# Side-chain changes in a minibinder against a nuclear transport factor 2 family protein

The target is a nuclear transport factor 2 family protein from Roseateles, and the sequence used may be one domain of it.

Target sequence: MSTERIAFFIALETCVWQALTLGDVKAYKALLAPEFLGVYPSGFASLAENLTPFEQAPGFAPSYVLSEARIMELAPDLVMLSYKAVFQRVADAQAKAMYVSSLWRRQEGGNWVNIFSQDSLANAGTNEK

The site centers on a helix near the target's N-terminus, including F8, A11, L12 and C15, and extends to the segment around N111 and W112. The binder has 75 residues and approaches this surface mainly through its second and third helices.

Starting design: QKLKVYIYPLPSGNAPIPVNGGGEVEVTIVLNFPDDDDDDDDPFLAQIKQIYRILKNQFGVTPEEFKEILKEVLQ

Modelled complex:
């Protein structure tokens, strides 16, 4: 397993988090495939469905920490990255944690796009109940 | 607060992914940004620059370390 390959894919994922934090719609759209599927506790979302709340709620800028990254090499052009995200919205008193799996596919031009992402809620603190 | 990347071995039970690309090839990667007027036409180059900024600014990666990361991705 290559430490360098994991660093590359966590950096790709961080580009998505940075776009969300900054409200950078152009950067976000460039990182996701047109056929993107998101799977969230609230249900399924397409790229277009993710863009609607993104564009309607500017100014939200969560802090985040990504950790515990690992990859599965499914094919030369297809990599699944899994990691833990701990984040806190500015208005929230508590951080939240998720375990995330993101599927990255290399395009013919050599760039990578996110075609799938699934979130699982996790306990960011000890006593979340 | 510093960003941290934790790296773990692949879990057991993963499908094996051979990395046999047709011989041993030494790839020399040169980071060269000769023009700053525009580089928007190459989505690969744009993405590499974006990734480098993240790794440098949030993870403290040096240019030498980034060259090694690129070698592993481009093979």
């Amino acid at each position: 397993m290559s430490t360098e390959r994991i660093a590359f894919f966590i950096a790709l994922e961080t580009c998505v988090w940075q776009a969300l934090t900054l409200g950078d719609v152009k950067a976000y759209k460039a990182l996701l495939a047109p056929e993107f599927l998101g799977v969230y506790p609230s249900g399924f979302a397409s790229l277009a469905e993710n863009l609607t709340p993104f564009e309607q709620a500017p100014g939200f800028a969560p802090s985040y920490v990504l950790s515990e990254a690992r990859i599965m090499e499914l094919a030369p052009d297809l990599v699944m990255l899994s990691y833990k995200a701990v984040f806190q919205r500015v208005a929230d008193a508590q951080a939240k944690a998720m375990y995330v799996s993101s599927l990255w596919r290399r395009q013919e031009g050599g760039n990578w796009v996110n075609i799938f992402s699934q979130d699982s809620l996790a306990n960011a603190g000890t006593n979340e109940k | 607060q510093k960003l941290k990347v934790y790296i773990y071995p692949l879990p057991s039970g993963n499908a094996p992914i051979p990395v046999n690309g047709g011989g041993e090839v030494e790839v020399t990667i040169v980071l060269n940004f000769p023009d700053d007027d525009d580089d928007d036409d190459d989505p690969f180059l744009a993405q590499i620059k974006q990734i480098y900024r993240i790794l440098k600014n949030q993870f403290g990666v040096t240019p030498e370390e980034f060259k090694e990361i690129l070698k592993e991705v481009l093979q």

All structures and binding effects described here are computed, and none has been measured experimentally. Each variant is built on, and compared with, the incumbent, meaning the best design up to that point. Changes always refer to binder residues.

## 1. P43→D

With P43→D in helix 2, predicted affinity decreases sharply. The proline rests against target N111, whereas the aspartate variant yields no reliable bound structure. A compact, nonpolar ring may suit this contact better than a carboxylate, which is costly to remove from water.

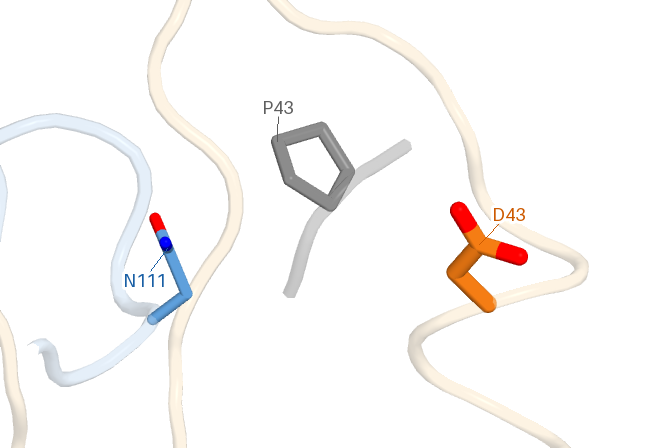
P43→D beside target N111, with the variant laid onto the earlier pose; close-ups show the old side chain in gray, the new one in orange and target residues in blue. Throughout, dashed lines are the polar contacts of just the one model drawn; the text counts only contacts that most of the models share.

## 2. I17→L and P43→F

Combining I17→L in a loop with P43→F is predicted to be highly damaging. I17 has no lasting target contact, P43 meets target N111, and the variant cannot be placed with confidence. The changes are not separated, but both losses involving position 43 would fit a need for proline's particular shape and backbone constraint.

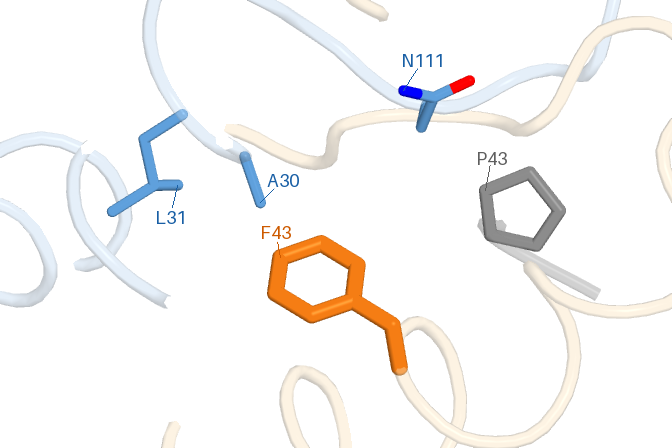
P43→F near target A30, L31 and N111, with the variant laid onto the earlier pose.

## 3. Q47→K and E72→Q

Predicted binding is greatly reduced by Q47→K in helix 2 together with E72→Q in helix 3. Q47 lies against target L12, N111 and W112 and hydrogen-bonds to the W112 backbone. E72 contacts target E4 and makes a backbone hydrogen bond with target R5.

No dependable pose remains. Lysine cannot reproduce an amide's combination of donor and acceptor groups, and glutamine removes a negative charge near R5, so either change could be responsible.

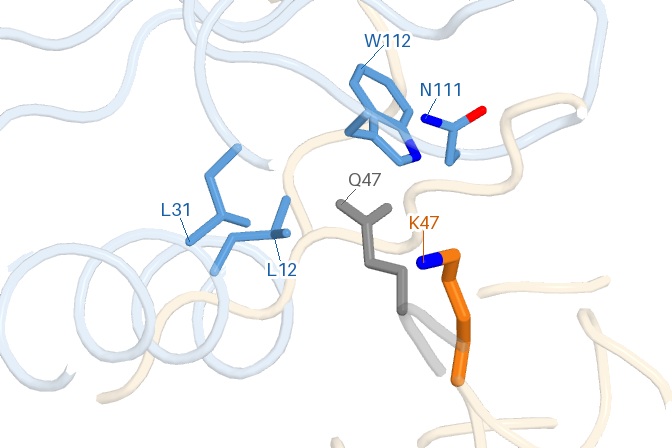
Q47→K among target L12, L31, N111 and W112, with the variant laid onto the earlier pose.

## 4. L55→Y

The helix 2 change L55→Y is far inferior by the score. Leucine fits against target A7 and A11, while the tyrosine variant has no well-defined binding mode. These small alanines let the helices approach closely, probably leaving too little room for an aromatic ring.

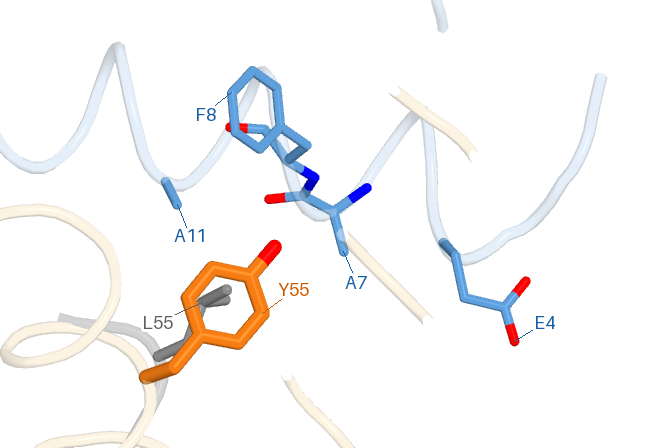
L55→Y with target E4, A7, F8 and A11.

## 5. V73→G

Predicted affinity increases with V73→G in helix 3, and this variant becomes the incumbent. Valine sits against target F8, whereas glycine only grazes target R5, F8 and W112.

The binder also repositions. Its I48 loses contact with target F8, but its I54 reaches target C15, its E72 packs against target R5, and its Q75 forms a backbone hydrogen bond with target R106. Removing the branched side chain may let the binder's C-terminal end settle more favorably, outweighing the lost packing.

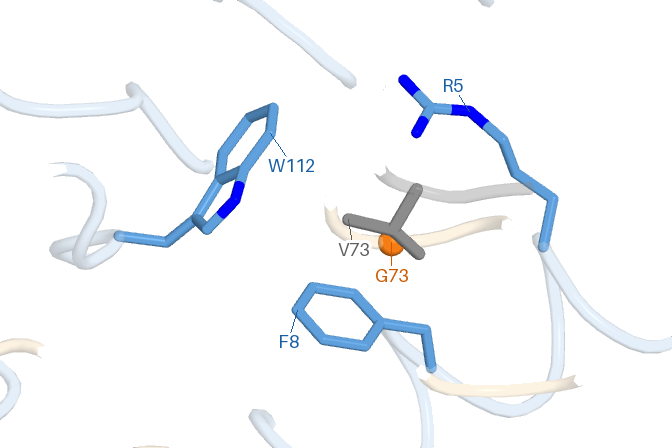
V73→G with target R5, F8 and W112.

## 6. Q75→R

At the binder's C-terminus, Q75→R is predicted to be advantageous and is carried forward. The backbone hydrogen bond to target R106 gives way to a salt bridge with target E73, and binder G73 gains a backbone hydrogen bond with target R5. The new arginine also lies near the positive charge of R5, but the favorable interactions apparently outweigh that repulsion.

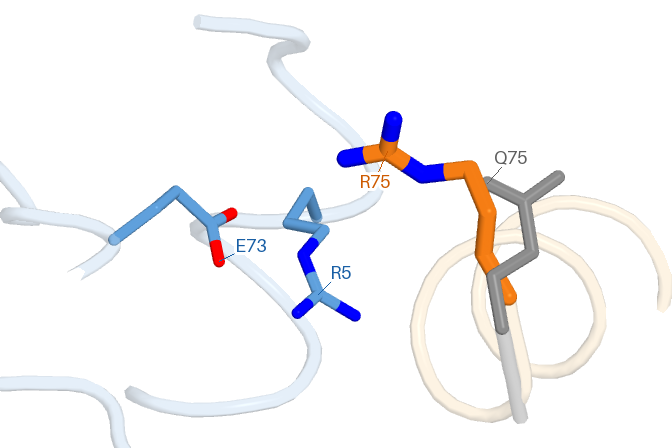
Q75→R with target R5 and E73.

## 7. Y6→V

Y6→V in helix 1 leaves predicted binding essentially unchanged, and the incumbent stays. Neither residue holds a consistent contact with the target, which plausibly explains why the aromatic ring is dispensable.

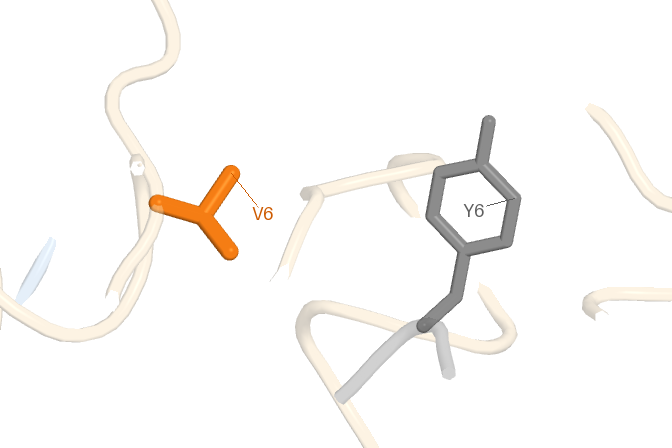
Y6→V, with the old binder laid onto the new pose and no target residue near enough to draw.

## 8. L55→W and G73→Y

When L55→W in helix 2 accompanies G73→Y in helix 3, predicted affinity decreases steeply. In the incumbent, L55 contacts target A11 and G73 makes its backbone hydrogen bond with target R5. The variant gives no trustworthy complex. Crowding would agree with the earlier results at both positions, although the contribution of each ring is unresolved.

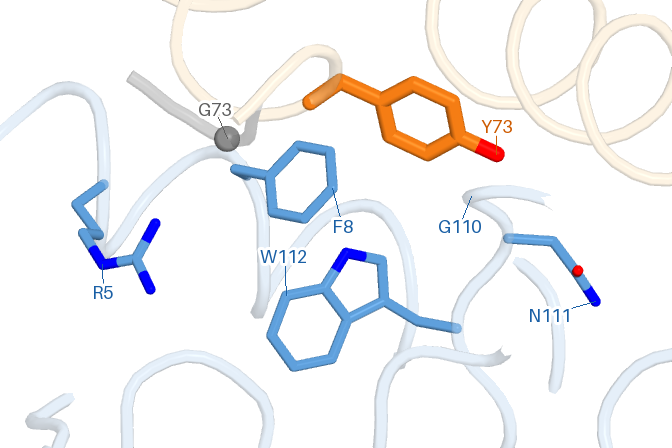
G73→Y with target R5, F8, G110, N111 and W112.

## 9. P9→H and L74→Q

The pair P9→H, in a loop, and L74→Q, in helix 3, is predicted to be tolerated without displacing the incumbent. Position 9 has no persistent target contact in either form, and both leucine and glutamine at 74 merely brush target R106. Such peripheral positions appear able to accept polar side chains.

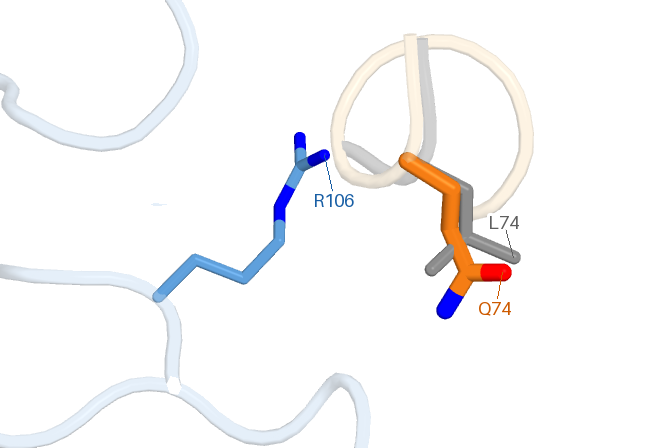
L74→Q beside target R106.

## 10. I69→P

I69→P in helix 3 is predicted to be severely damaging. Isoleucine nestles against target E4, A7 and F8, and with proline the complex is no longer confidently modelled. Proline has less nonpolar reach and lacks the backbone NH needed for helical hydrogen bonding, so it may disrupt both the contact and the helix.

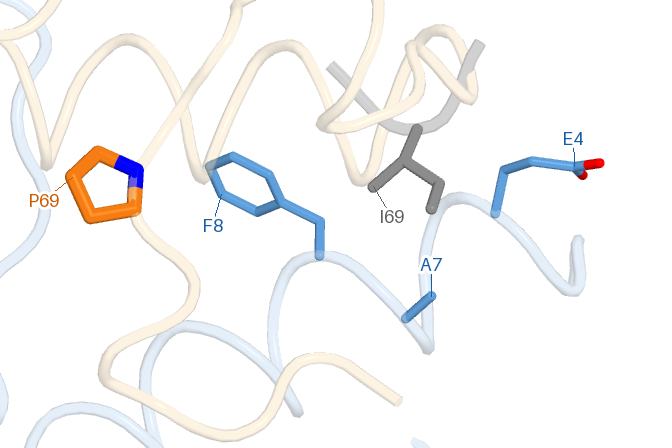
I69→P near target E4, A7 and F8, with the variant laid onto the earlier pose.

## 11. Q50→I

Predicted binding is reduced by Q50→I in helix 2. Both side chains contact target C15. Elsewhere, binder D40 gains a salt bridge with target K26, while binder G73 loses its hydrogen bond with target R5. These contacts do not clearly explain the decline, but extra hydrophobicity at this position brings no predicted benefit.

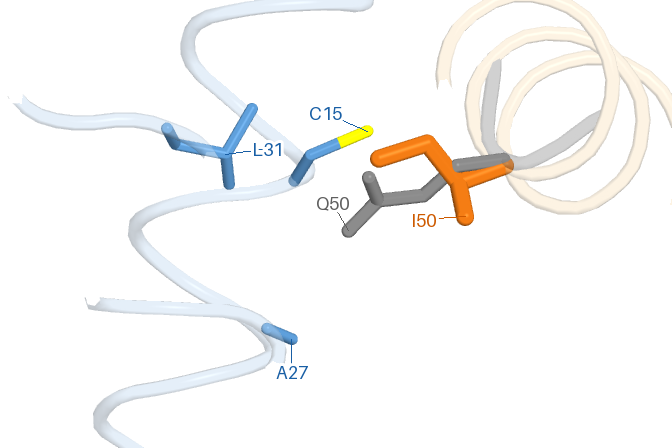
Q50→I with target C15, A27 and L31.

## 12. V5→S and F59→Y

The variant carrying V5→S in helix 1 and F59→Y in helix 2 is superior by the score, and both changes are retained. Binder V5 touches target I10 in the starting design, but has no stable contact in the incumbent, and neither does its serine replacement.

Tyrosine preserves phenylalanine's packing against target I10 and T14 and adds a hydrogen bond to T14, as the pose adjusts. That bond is a plausible source of the gain, although neither change is tested alone.

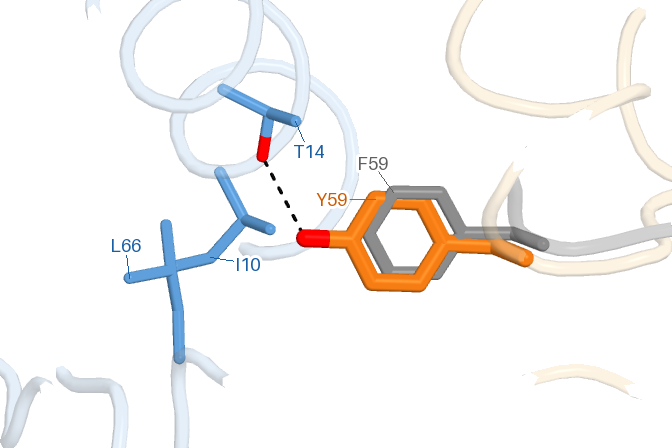
F59→Y with target I10, T14 and L66.

## 13. L70→T

With L70→T in helix 3, predicted affinity decreases markedly. Leucine only skims target F8, and threonine keeps no regular target contact. The binder moves, bringing its E68 against target E4 and separating its I54 from target A11. So large a penalty for so light a contact suggests that leucine supports the binder's own helix packing, which a small, polar, β-branched residue would do poorly.

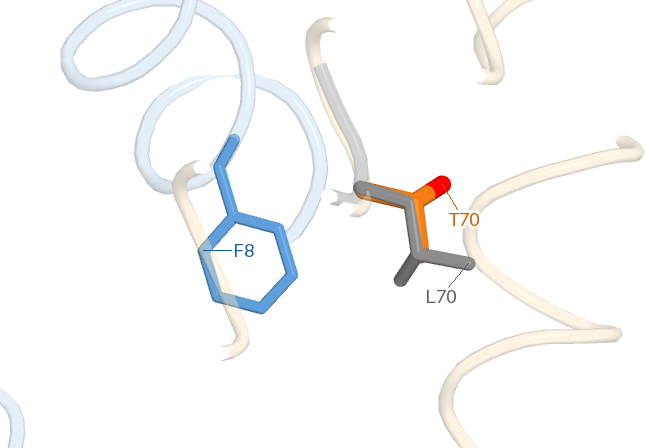
L70→T near target F8.

## 14. I54→L

I54→L in helix 2 proves far inferior by the score. Isoleucine spans target A11, T14, C15 and Q18, and leucine keeps all of these except A11. In the altered pose, binder I51 also loses target A11, and binder Y59 loses target I10. Because the two side chains are isomers, the position of the branch probably matters for seating the helix.

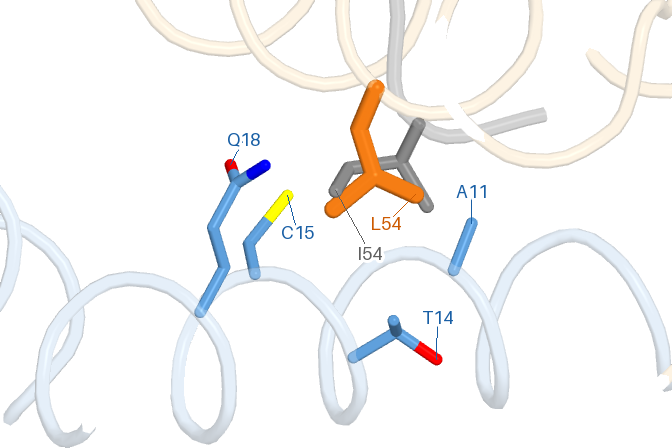
I54→L with target A11, T14, C15 and Q18.

## 15. Q1→W and Y6→E

Predicted binding is about the same with Q1→W at the N-terminus and Y6→E in helix 1, so neither is kept. The pose moves, but neither position engages the target consistently before or after. The added ring and charge apparently find no partner.

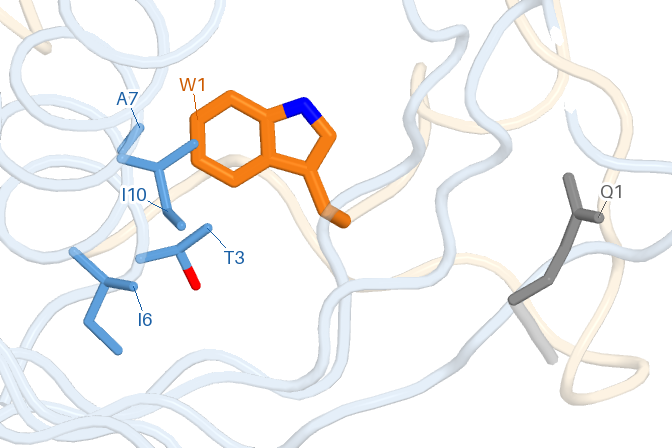
Q1→W near target T3, I6, A7 and I10, with the old binder laid onto the new pose.

## 16. P9→M and F44→H

Together, P9→M in a loop and F44→H in helix 2 are predicted to be tolerated, and the incumbent stands. Position 9 again lacks a sustained target contact. F44 rests on target G110, while histidine, in a shifted pose, touches target G109, G110 and N111 and hydrogen-bonds to the backbones of both glycines. The new bonds may only repay the cost of taking polar groups out of water.

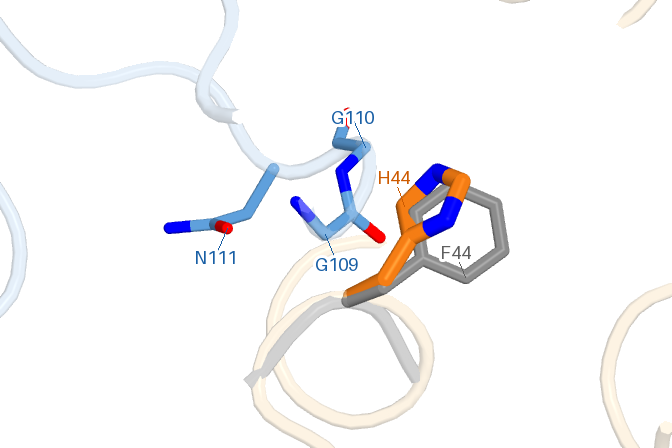
F44→H with target G109, G110 and N111.

## The best design and what the predictions favor

The best design is variant 12, which carries V5→S, F59→Y, V73→G and Q75→R. It is far superior to the starting design by the score, and its interface is predicted with confidence.

Final design: QKLKSYIYPLPSGNAPIPVNGGGEVEVTIVLNFPDDDDDDDDPFLAQIKQIYRILKNQYGVTPEEFKEILKEGLR

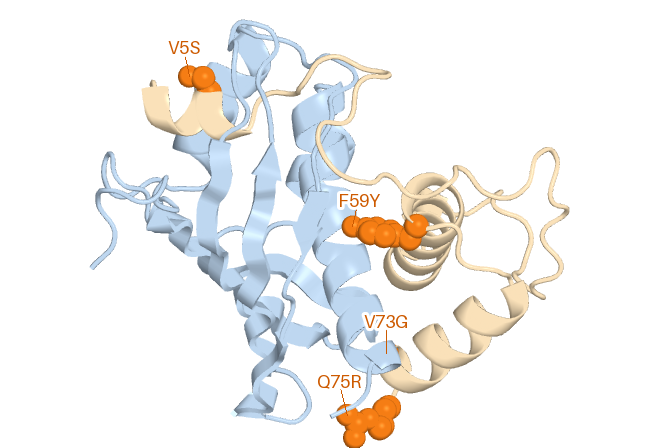
The whole final complex, with the target in pale blue, the binder in pale orange and side chains that differ from the start as orange spheres.

The predictions favor closely fitted aliphatic side chains along the target's N-terminal helix. Binder I51 covers target F8, A11 and L12, with L55 against A11 and I69 against E4, A7 and F8. Binder position 54 prefers isoleucine over leucine, and L70 is worth preserving despite its minimal target contact.

Polar groups surround this core in the model. Binder Q47 bonds to the target W112 backbone, Q58 to target Y64, Y59 to target T14 and E72 to target R5, while R75 and D40 pair with target E73 and K26. Binder D40, Q58 and I51 are never varied, so their roles rest on modelled contacts alone. The predictions also favor binder P43, Q50 and G73, and accept either phenylalanine or histidine at 44.

They disfavor aromatic bulk at binder position 55, proline at 69, threonine at 70, isoleucine at 50 and the combined replacement of Q47 and E72. Changes tried at 1, 6, 9 and 74 have little effect. Overall, the predictions favor precise shape in the core and well-matched polar partners at its rim.